# Reading an antibody interface, substitution by substitution

The starting design is an antibody Fv that sits against a largely helical, acidic surface of a TY-Chap C-terminal domain-containing protein from Gordonia.

Target: MRHTQHADGAMNHLTTGRPTRADDAGLHDAPTGAARAISWFRTELEQLATLDAEAIARVLDSSRTDHAAMLSVIADCLDEAYEFDAEADEASIRGDDEHAQFCRQESAAWRATVTVLRIADTRLRGDPSSTRHIA

Starting design: VH: QVQLVQSGAEVKKPGASVKVSCKASGYSFLYHRMHWVRQAPGQGLEWMGRIHMRIKMIKYAPRLQDRVTMTRDTSTSTVYMELSSLRSEDTAVYYCARDDDERAIAYWGQGTTVTVSS VL: DVVMTQSPLSLPVTLGQPASISCKSSQSLLHSDGNTNLHWFQQRPGQSPRRLIYKVSNRSSGVPDRFSGSGSGTDFTLKISRVEAEDVGVYYCMQDRRLPDTFGQGTRLEIK

In silico complex, binder last:
Amino acid sequence: MRHTQHADGAMNHLTTGRPTRADDAGLHDAPTGAARAISWFRTELEQLATLDAEAIARVLDSSRTDHAAMLSVIADCLDEAYEFDAEADEASIRGDDEHAQFCRQESAAWRATVTVLRIADTRLRGDPSSTRHIA
Amino acid sequence: QVQLVQSGAEVKKPGASVKVSCKASGYSFLYHRMHWVRQAPGQGLEWMGRIHMRIKMIKYAPRLQDRVTMTRDTSTSTVYMELSSLRSEDTAVYYCARDDDERAIAYWGQGTTVTVSS
Amino acid sequence: DVVMTQSPLSLPVTLGQPASISCKSSQSLLHSDGNTNLHWFQQRPGQSPRRLIYKVSNRSSGVPDRFSGSGSGTDFTLKISRVEAEDVGVYYCMQDRRLPDTFGQGTRLEIK
Repeated sequence: MRHTQHADGAMNHLTTGRPTRADDAGLHDAPTGAARAISWFRTELEQLATLDAEAIARVLDSSRTDHAAMLSVIADCLDEAYEFDAEADEASIRGDDEHAQFCRQESAAWRATVTVLRIADTRLRGDPSSTRHIA
Repeated sequence: QVQLVQSGAEVKKPGASVKVSCKASGYSFLYHRMHWVRQAPGQGLEWMGRIHMRIKMIKYAPRLQDRVTMTRDTSTSTVYMELSSLRSEDTAVYYCARDDDERAIAYWGQGTTVTVSS
Repeated sequence: DVVMTQSPLSLPVTLGQPASISCKSSQSLLHSDGNTNLHWFQQRPGQSPRRLIYKVSNRSSGVPDRFSGSGSGTDFTLKISRVEAEDVGVYYCMQDRRLPDTFGQGTRLEIK
């Protein structure tokens, strides 16, 4: 239930030509590239409707300095995707095609979340930013 | 070394609630999931649920989900399990258990005996 | 729920002899990542459980090499090549492929 409308919205965002990051470039922040990148990733993660706002803030807050923390969150998100994959397979075996499709849509949203997190891990850790000493 | 130290034994009446704590040390608390598993006297092990630390995802066993609440306090590296509407059948030893990098249960607390009796 | 069925439930063994414990799951435990999500635990009398084997055949740190695990899909085996007095206890298989995680009912190993 939680992901039915959000997963559809996330898939529509990813698959229907929703404006790219460049089209969303209303993020014309004066801060450094790191702050702009974090804001962009926050927006992408919010649109996927998988992680809640607190989880998004926590993962992005540590992303520049703690690769192991990012990998742990990625593993948690993959666990969600795998659990939905397993339920989809079981639902298909019992002939419940509607539930199987719901579960596959949820799994896809969690895998998209993993994709965004992997990109964030690479971009934020490797970003030589003037704000790297903000804290 | 990984240590999981649980709160002491509890005696409760039917209908009450119990909250068991599990204090973790010897590792980075936010990197690993914590499970709760119980064992009634003379019986096998029953998985109750797990809580993910950094993003606070929680999965409960369906049989218990209406009565169990798991929380964590990152400032004290402590996980809690609360079981409400206690019945005599809830008499058991309650264990917290941490998974490892293979994401499988690996380390166990010493257990907390909860006795529910009239 | 995935049902985990162990046999035998009671296993008396003479010291120094081998022991074998079967665990069967009601569904395949093979994960899409290629791992098989089956683990073995030992609980000595009066103690917390201790992990012996994870993902079918991998021994946990500090577990003697007389313990080994094997199997695939739905059929799994824990073997003890030479039983020692300290091996007395209850052995559980466990799966975490499907929520909720489930344990076998336990195999009580006794000497004699």

All structures and changes in binding described here are computed, not measured. Antibody residues carry a VH or VL label and are numbered sequentially along each chain.

VH Arg33, Arg50, Lys59 and Arg103, together with VL Arg98, form salt bridges along a strip of target carboxylates: Asp76, Asp79, Glu80, Glu83 and Glu90. Toward one end, VH Ile55 rests on a hydrophobic patch and VH Tyr31 hydrogen-bonds to target Asp66. Toward the other, VL His31 lies against target Tyr82.

Each candidate is compared with the working design, the best so far, which is initially this one.

## Candidate 1: VH K59N and VL R98Y

What happens when two positive side chains become neutral, through VH K59N and VL R98Y?

Prediction: The candidate ranks far lower. VH Lys59 pairs with target Glu80 and Glu83, and VL Arg98 with Glu90, whereas the variant cannot be placed reliably. Lost charge pairing is a likely cause, though neither substitution can be singled out.

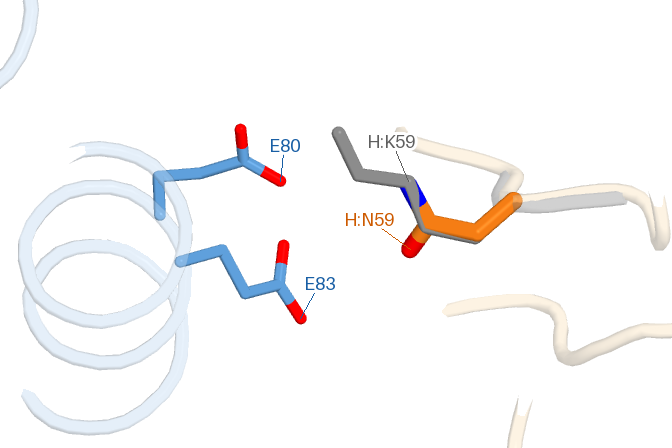
VH K59N is overlaid on the working design's pose near target Glu80 and Glu83, with the old side chain gray, the new one orange and target residues blue. Here and below, any dashes link polar atoms that lie close in one sampled model; the text counts only contacts that most of the models share.

## Candidate 2: VH R50K

How does VH R50K fare, exchanging one positive residue for another in CDR-H2?

Prediction: Predicted affinity falls sharply. The arginine forms a salt bridge with target Glu83; with lysine, the pose is uncertain. Charge alone seems insufficient, perhaps because arginine reaches farther and offers more hydrogen bonds.

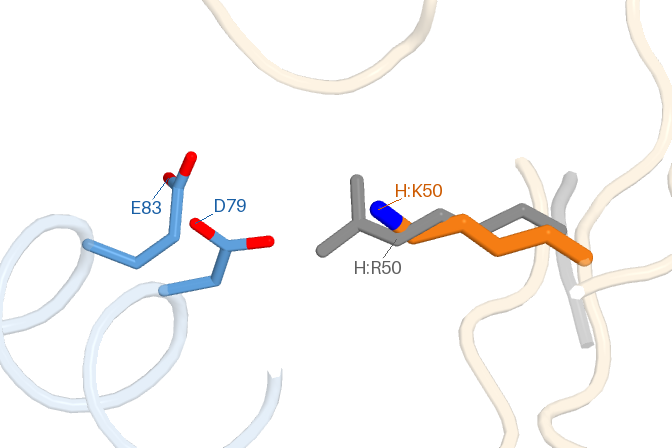
VH R50K is shown beside target Asp79 and Glu83.

## Candidate 3: VL R98H

What does VL R98H do in CDR-L3?

Prediction: It ranks lower. The arginine lies against target Ala86 and pairs with Glu90. Histidine yields no dependable model of the complex and, being shorter and mostly neutral, probably cannot maintain that salt bridge.

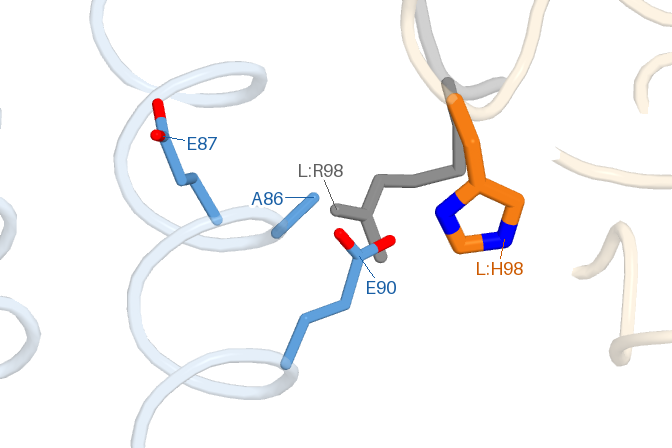
VL R98H appears with target Ala86, Glu87 and Glu90.

## Candidate 4: VL L99F

One position along, what follows from the aromatic ring of VL L99F?

Prediction: A large fall in predicted affinity follows. The leucine fits against target Glu83. A bulkier ring may crowd this spot, but the variant's placement is too uncertain to confirm that.

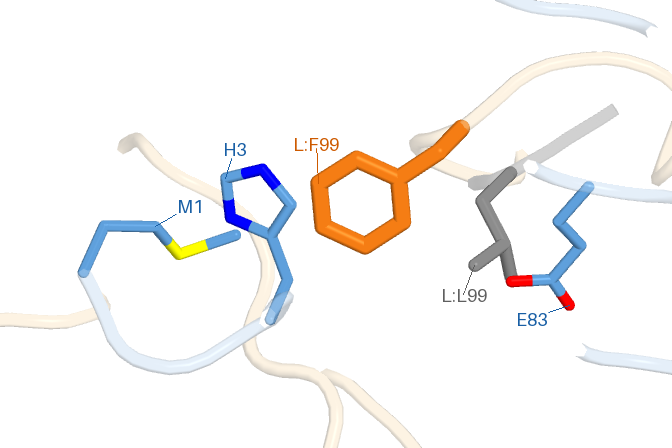
VL L99F is drawn with target Met1, His3 and Glu83.

## Candidate 5: VH R54I and I55L

How does CDR-H2 respond to the neighboring substitutions VH R54I and I55L?

Prediction: The pair ranks lower. VH Arg54 touches target Arg58, Ala69 and Val73, while VH Ile55 contacts Leu51, Ala55, Val73 and Asp76. One substitution removes a charge and the other moves a branch point. No trustworthy pose emerges, and their effects cannot be separated here.

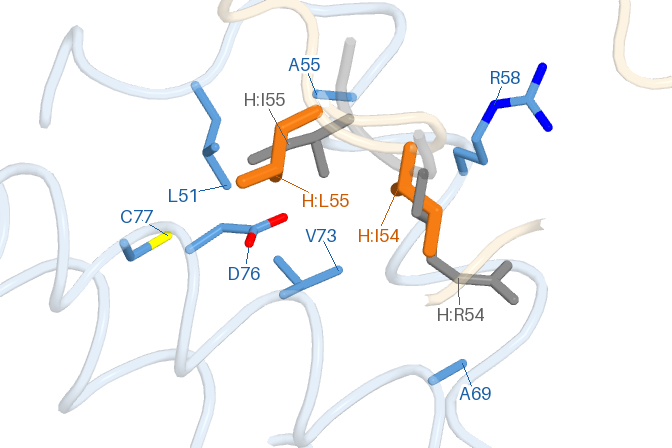
VH R54I and I55L are overlaid on the working design's pose near target Leu51, Ala55, Arg58, Ala69 and Val73.

## Candidate 6: VH R103H

Where does VH R103H, in CDR-H3, place the design?

Prediction: It ranks far lower, so the starting sequence remains the working design. The arginine rests on target Ala75 and bridges to both Asp76 and Asp79. Histidine's contacts are unresolved, but it probably lacks the reach and charge to engage both aspartates.

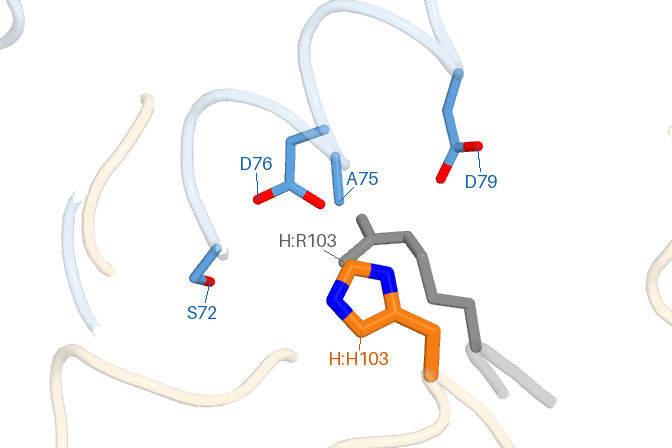
VH R103H is shown with target Ser72, Ala75, Asp76 and Asp79.

## Candidate 7: VL S32Y

What comes of VL S32Y, which enlarges a small CDR-L1 side chain?

Prediction: Predicted affinity rises, and this becomes the working design. The serine only grazes target Tyr82. Tyrosine lies against Tyr82, Asp85 and Ala86, and hydrogen-bonds to Asp89 and the backbone of Asp85 and Ala86. These additions apparently outweigh a contact lost elsewhere, between VH Arg54 and target Arg58.

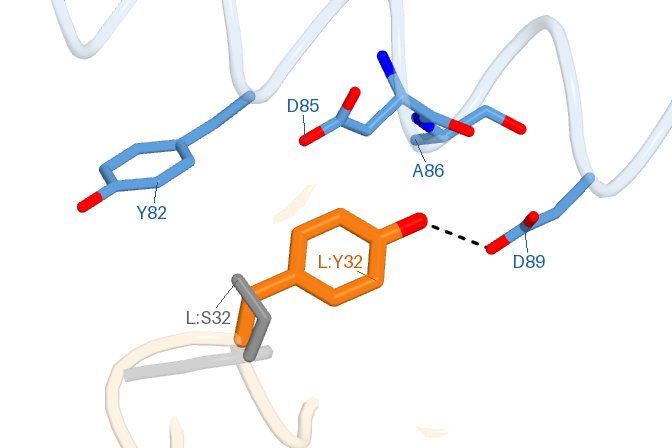
VL S32Y appears beside target Tyr82, Asp85, Ala86 and Asp89.

## Candidate 8: VH R103G

With VL Tyr32 in place, what is the effect of VH R103G?

Prediction: The candidate ranks far lower. Glycine has no side chain to pair with target Asp76 and Asp79, and no clear binding mode is found. As with histidine, the missing salt bridges are the likely reason; glycine may also loosen the loop.

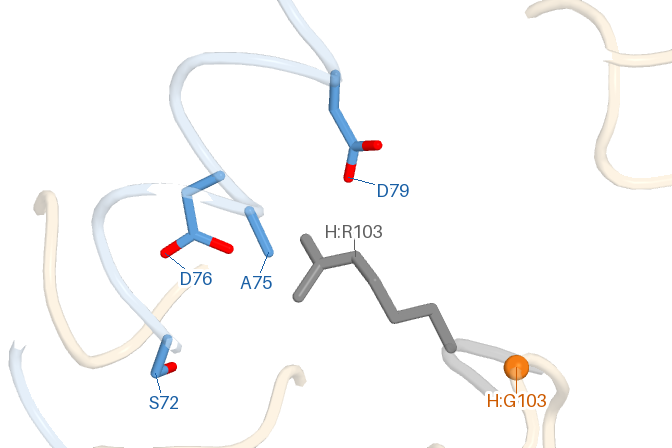
VH R103G is overlaid on the working design's pose near target Ala75, Asp76 and Asp79.

## Candidate 9: VL Y32F

What if VL Y32F keeps the ring without its hydroxyl?

Prediction: Predicted affinity falls steeply. The tyrosine hydrogen-bonds to target Asp89 and the nearby backbone, which a phenylalanine side chain cannot do. The variant has no settled pose, suggesting that ring packing alone is not enough.

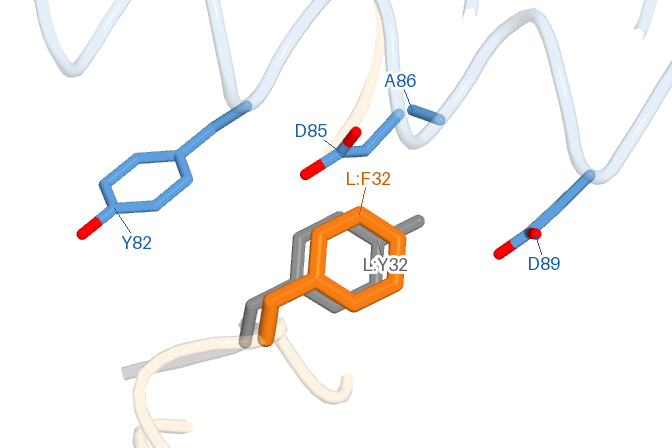
VL Y32F is drawn with target Tyr82, Asp85, Ala86 and Asp89.

## Candidate 10: VL Y32L

How does an aliphatic side chain compare, in VL Y32L?

Prediction: It ranks far lower than the working design. Leucine offers neither the flat ring that meets target Tyr82 nor a hydroxyl for Asp89. That plausibly explains the result, although its own contacts cannot be assigned.

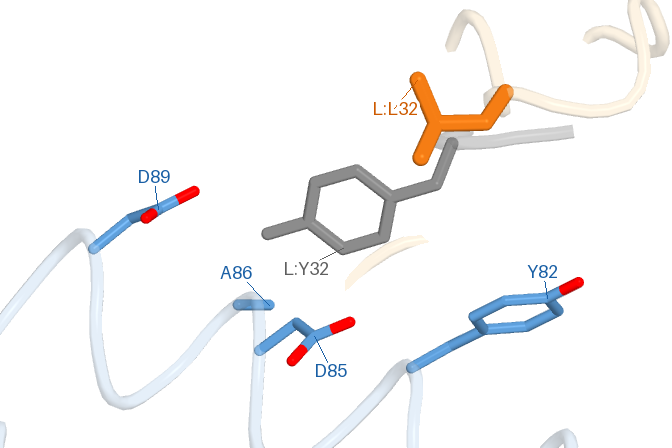
VL Y32L is shown near target Tyr82, Asp85, Ala86 and Asp89.

## Candidate 11: VH H52D and M57L

Back in CDR-H2, what do VH H52D and M57L do together?

Prediction: The pair ranks higher, and both are carried forward. VH His52 hydrogen-bonds to target Asp76; aspartate still touches that residue but replaces the bond with neighboring negative charges. VH Met57 contacts target Asp76, Glu80 and Trp110, while leucine retains only Glu80. These contacts do not explain the gain, and neither substitution can be credited alone.

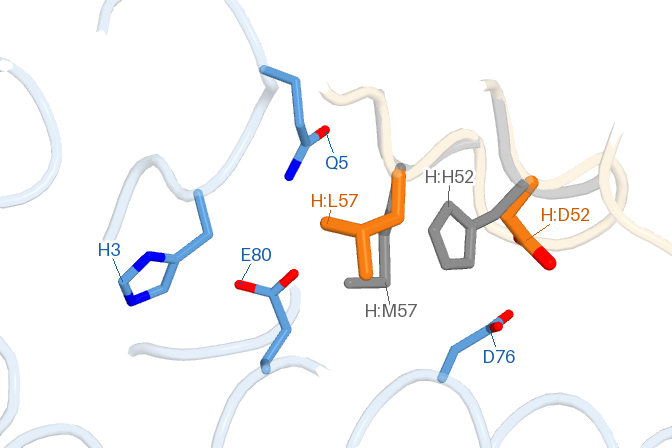
VH H52D and M57L appear near target Asp76 and Glu80, with the previous binder overlaid on the new pose.

## Candidate 12: VH K59N

How does VH K59N behave by itself in this background?

Prediction: Predicted affinity falls a long way. The lysine here forms a salt bridge with target Glu80, and the asparagine variant cannot be positioned with confidence. A short, neutral amide seems a poor substitute for that long, charged side chain.

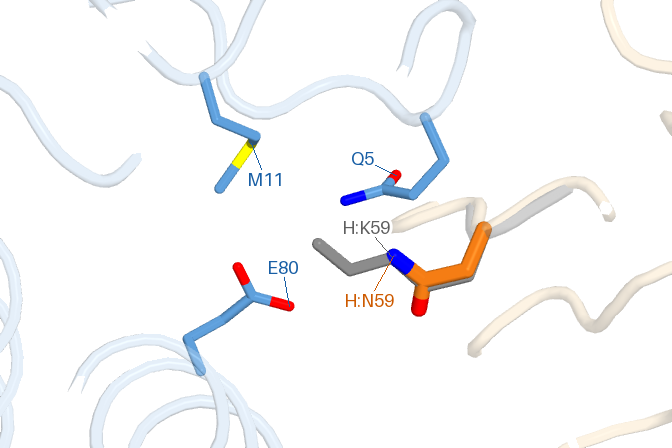
VH K59N is overlaid on the working design's pose beside target Gln5, Met11 and Glu80.

## Candidate 13: VH R54I

What does VH R54I do when VH Ile55 is left unchanged?

Prediction: It ranks far higher and joins the working design. Isoleucine gives up the salt bridge that arginine makes with target Asp66 in this background, but keeps the backbone hydrogen bond to Arg58 and the contacts with Ala69 and Val73. Nearby, VH Ile55 gains contact with target Leu51, and VH Leu57 with target Asp76 and Trp110.

A compact hydrophobic residue may let the whole loop settle more snugly. This casts suspicion on VH I55L in candidate 5, although the backgrounds differ.

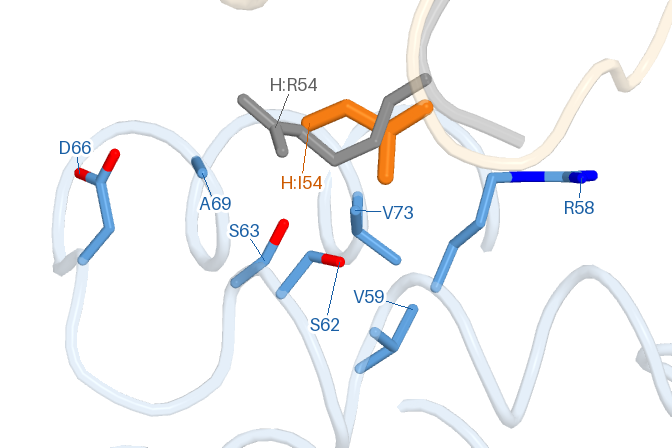
VH R54I is shown among target Arg58, Asp66, Ala69 and Val73.

## Candidate 14: VH I55E and VL Y32H

What results from combining VH I55E with VL Y32H?

Prediction: The combination ranks far lower and is set aside. VH Ile55 sits on target Leu51, Ala55 and Val73, a nonpolar patch likely to disfavor glutamate. Histidine may also fail to reproduce the hydrogen bonds of VL Tyr32. The new pose is unreliable, and either substitution or both could be responsible.

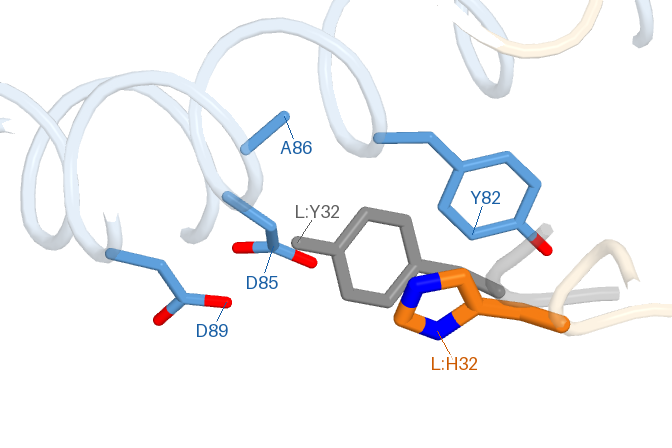
VL Y32H appears with target Tyr82, Asp85, Ala86 and Asp89.

## The highest-ranked design

Candidate 13 is the best overall. It carries VH H52D, R54I and M57L with VL S32Y, ranks far higher than the start, and has a confidently modelled interface.

Final design: VH: QVQLVQSGAEVKKPGASVKVSCKASGYSFLYHRMHWVRQAPGQGLEWMGRIDMIIKLIKYAPRLQDRVTMTRDTSTSTVYMELSSLRSEDTAVYYCARDDDERAIAYWGQGTTVTVSS VL: DVVMTQSPLSLPVTLGQPASISCKSSQSLLHYDGNTNLHWFQQRPGQSPRRLIYKVSNRSSGVPDRFSGSGSGTDFTLKISRVEAEDVGVYYCMQDRRLPDTFGQGTRLEIK

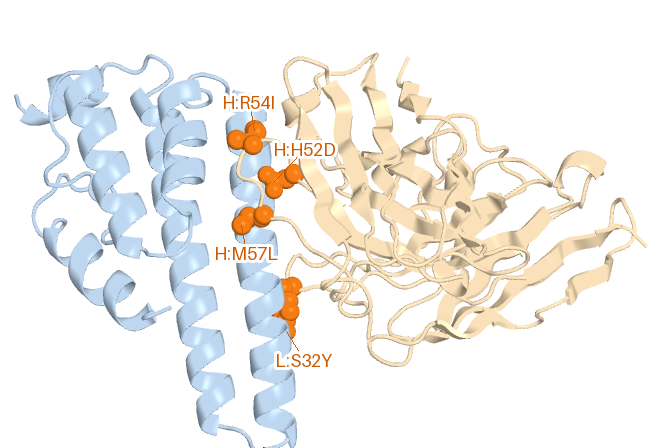
The final complex shows the target in pale blue and the binder in pale orange, with side chains that differ from the start as orange spheres.

## What this target wants from a binder

Along the acidic strip, the predictions favor long, positive side chains: VH Arg103 for target Asp76 and Asp79, VH Lys59 for Glu80, and VL Arg98, which in the final model reaches Glu83, Glu87 and Glu90. Arginine is preferred to lysine at VH position 50. VH Arg33 and Tyr31 also make contacts, though neither is varied.

At the nonpolar patch, they favor isoleucine at VH positions 54 and 55, with VH Asp52 and Leu57 supported only as a pair. At VL position 32 they favor tyrosine, which combines ring packing with hydrogen bonding.

They disfavor shortening or neutralizing the side chains that meet the acidic strip, removing the hydroxyl of VL Tyr32, and enlarging VL Leu99 to phenylalanine. Less certainly, they argue against a negative charge at VH position 55.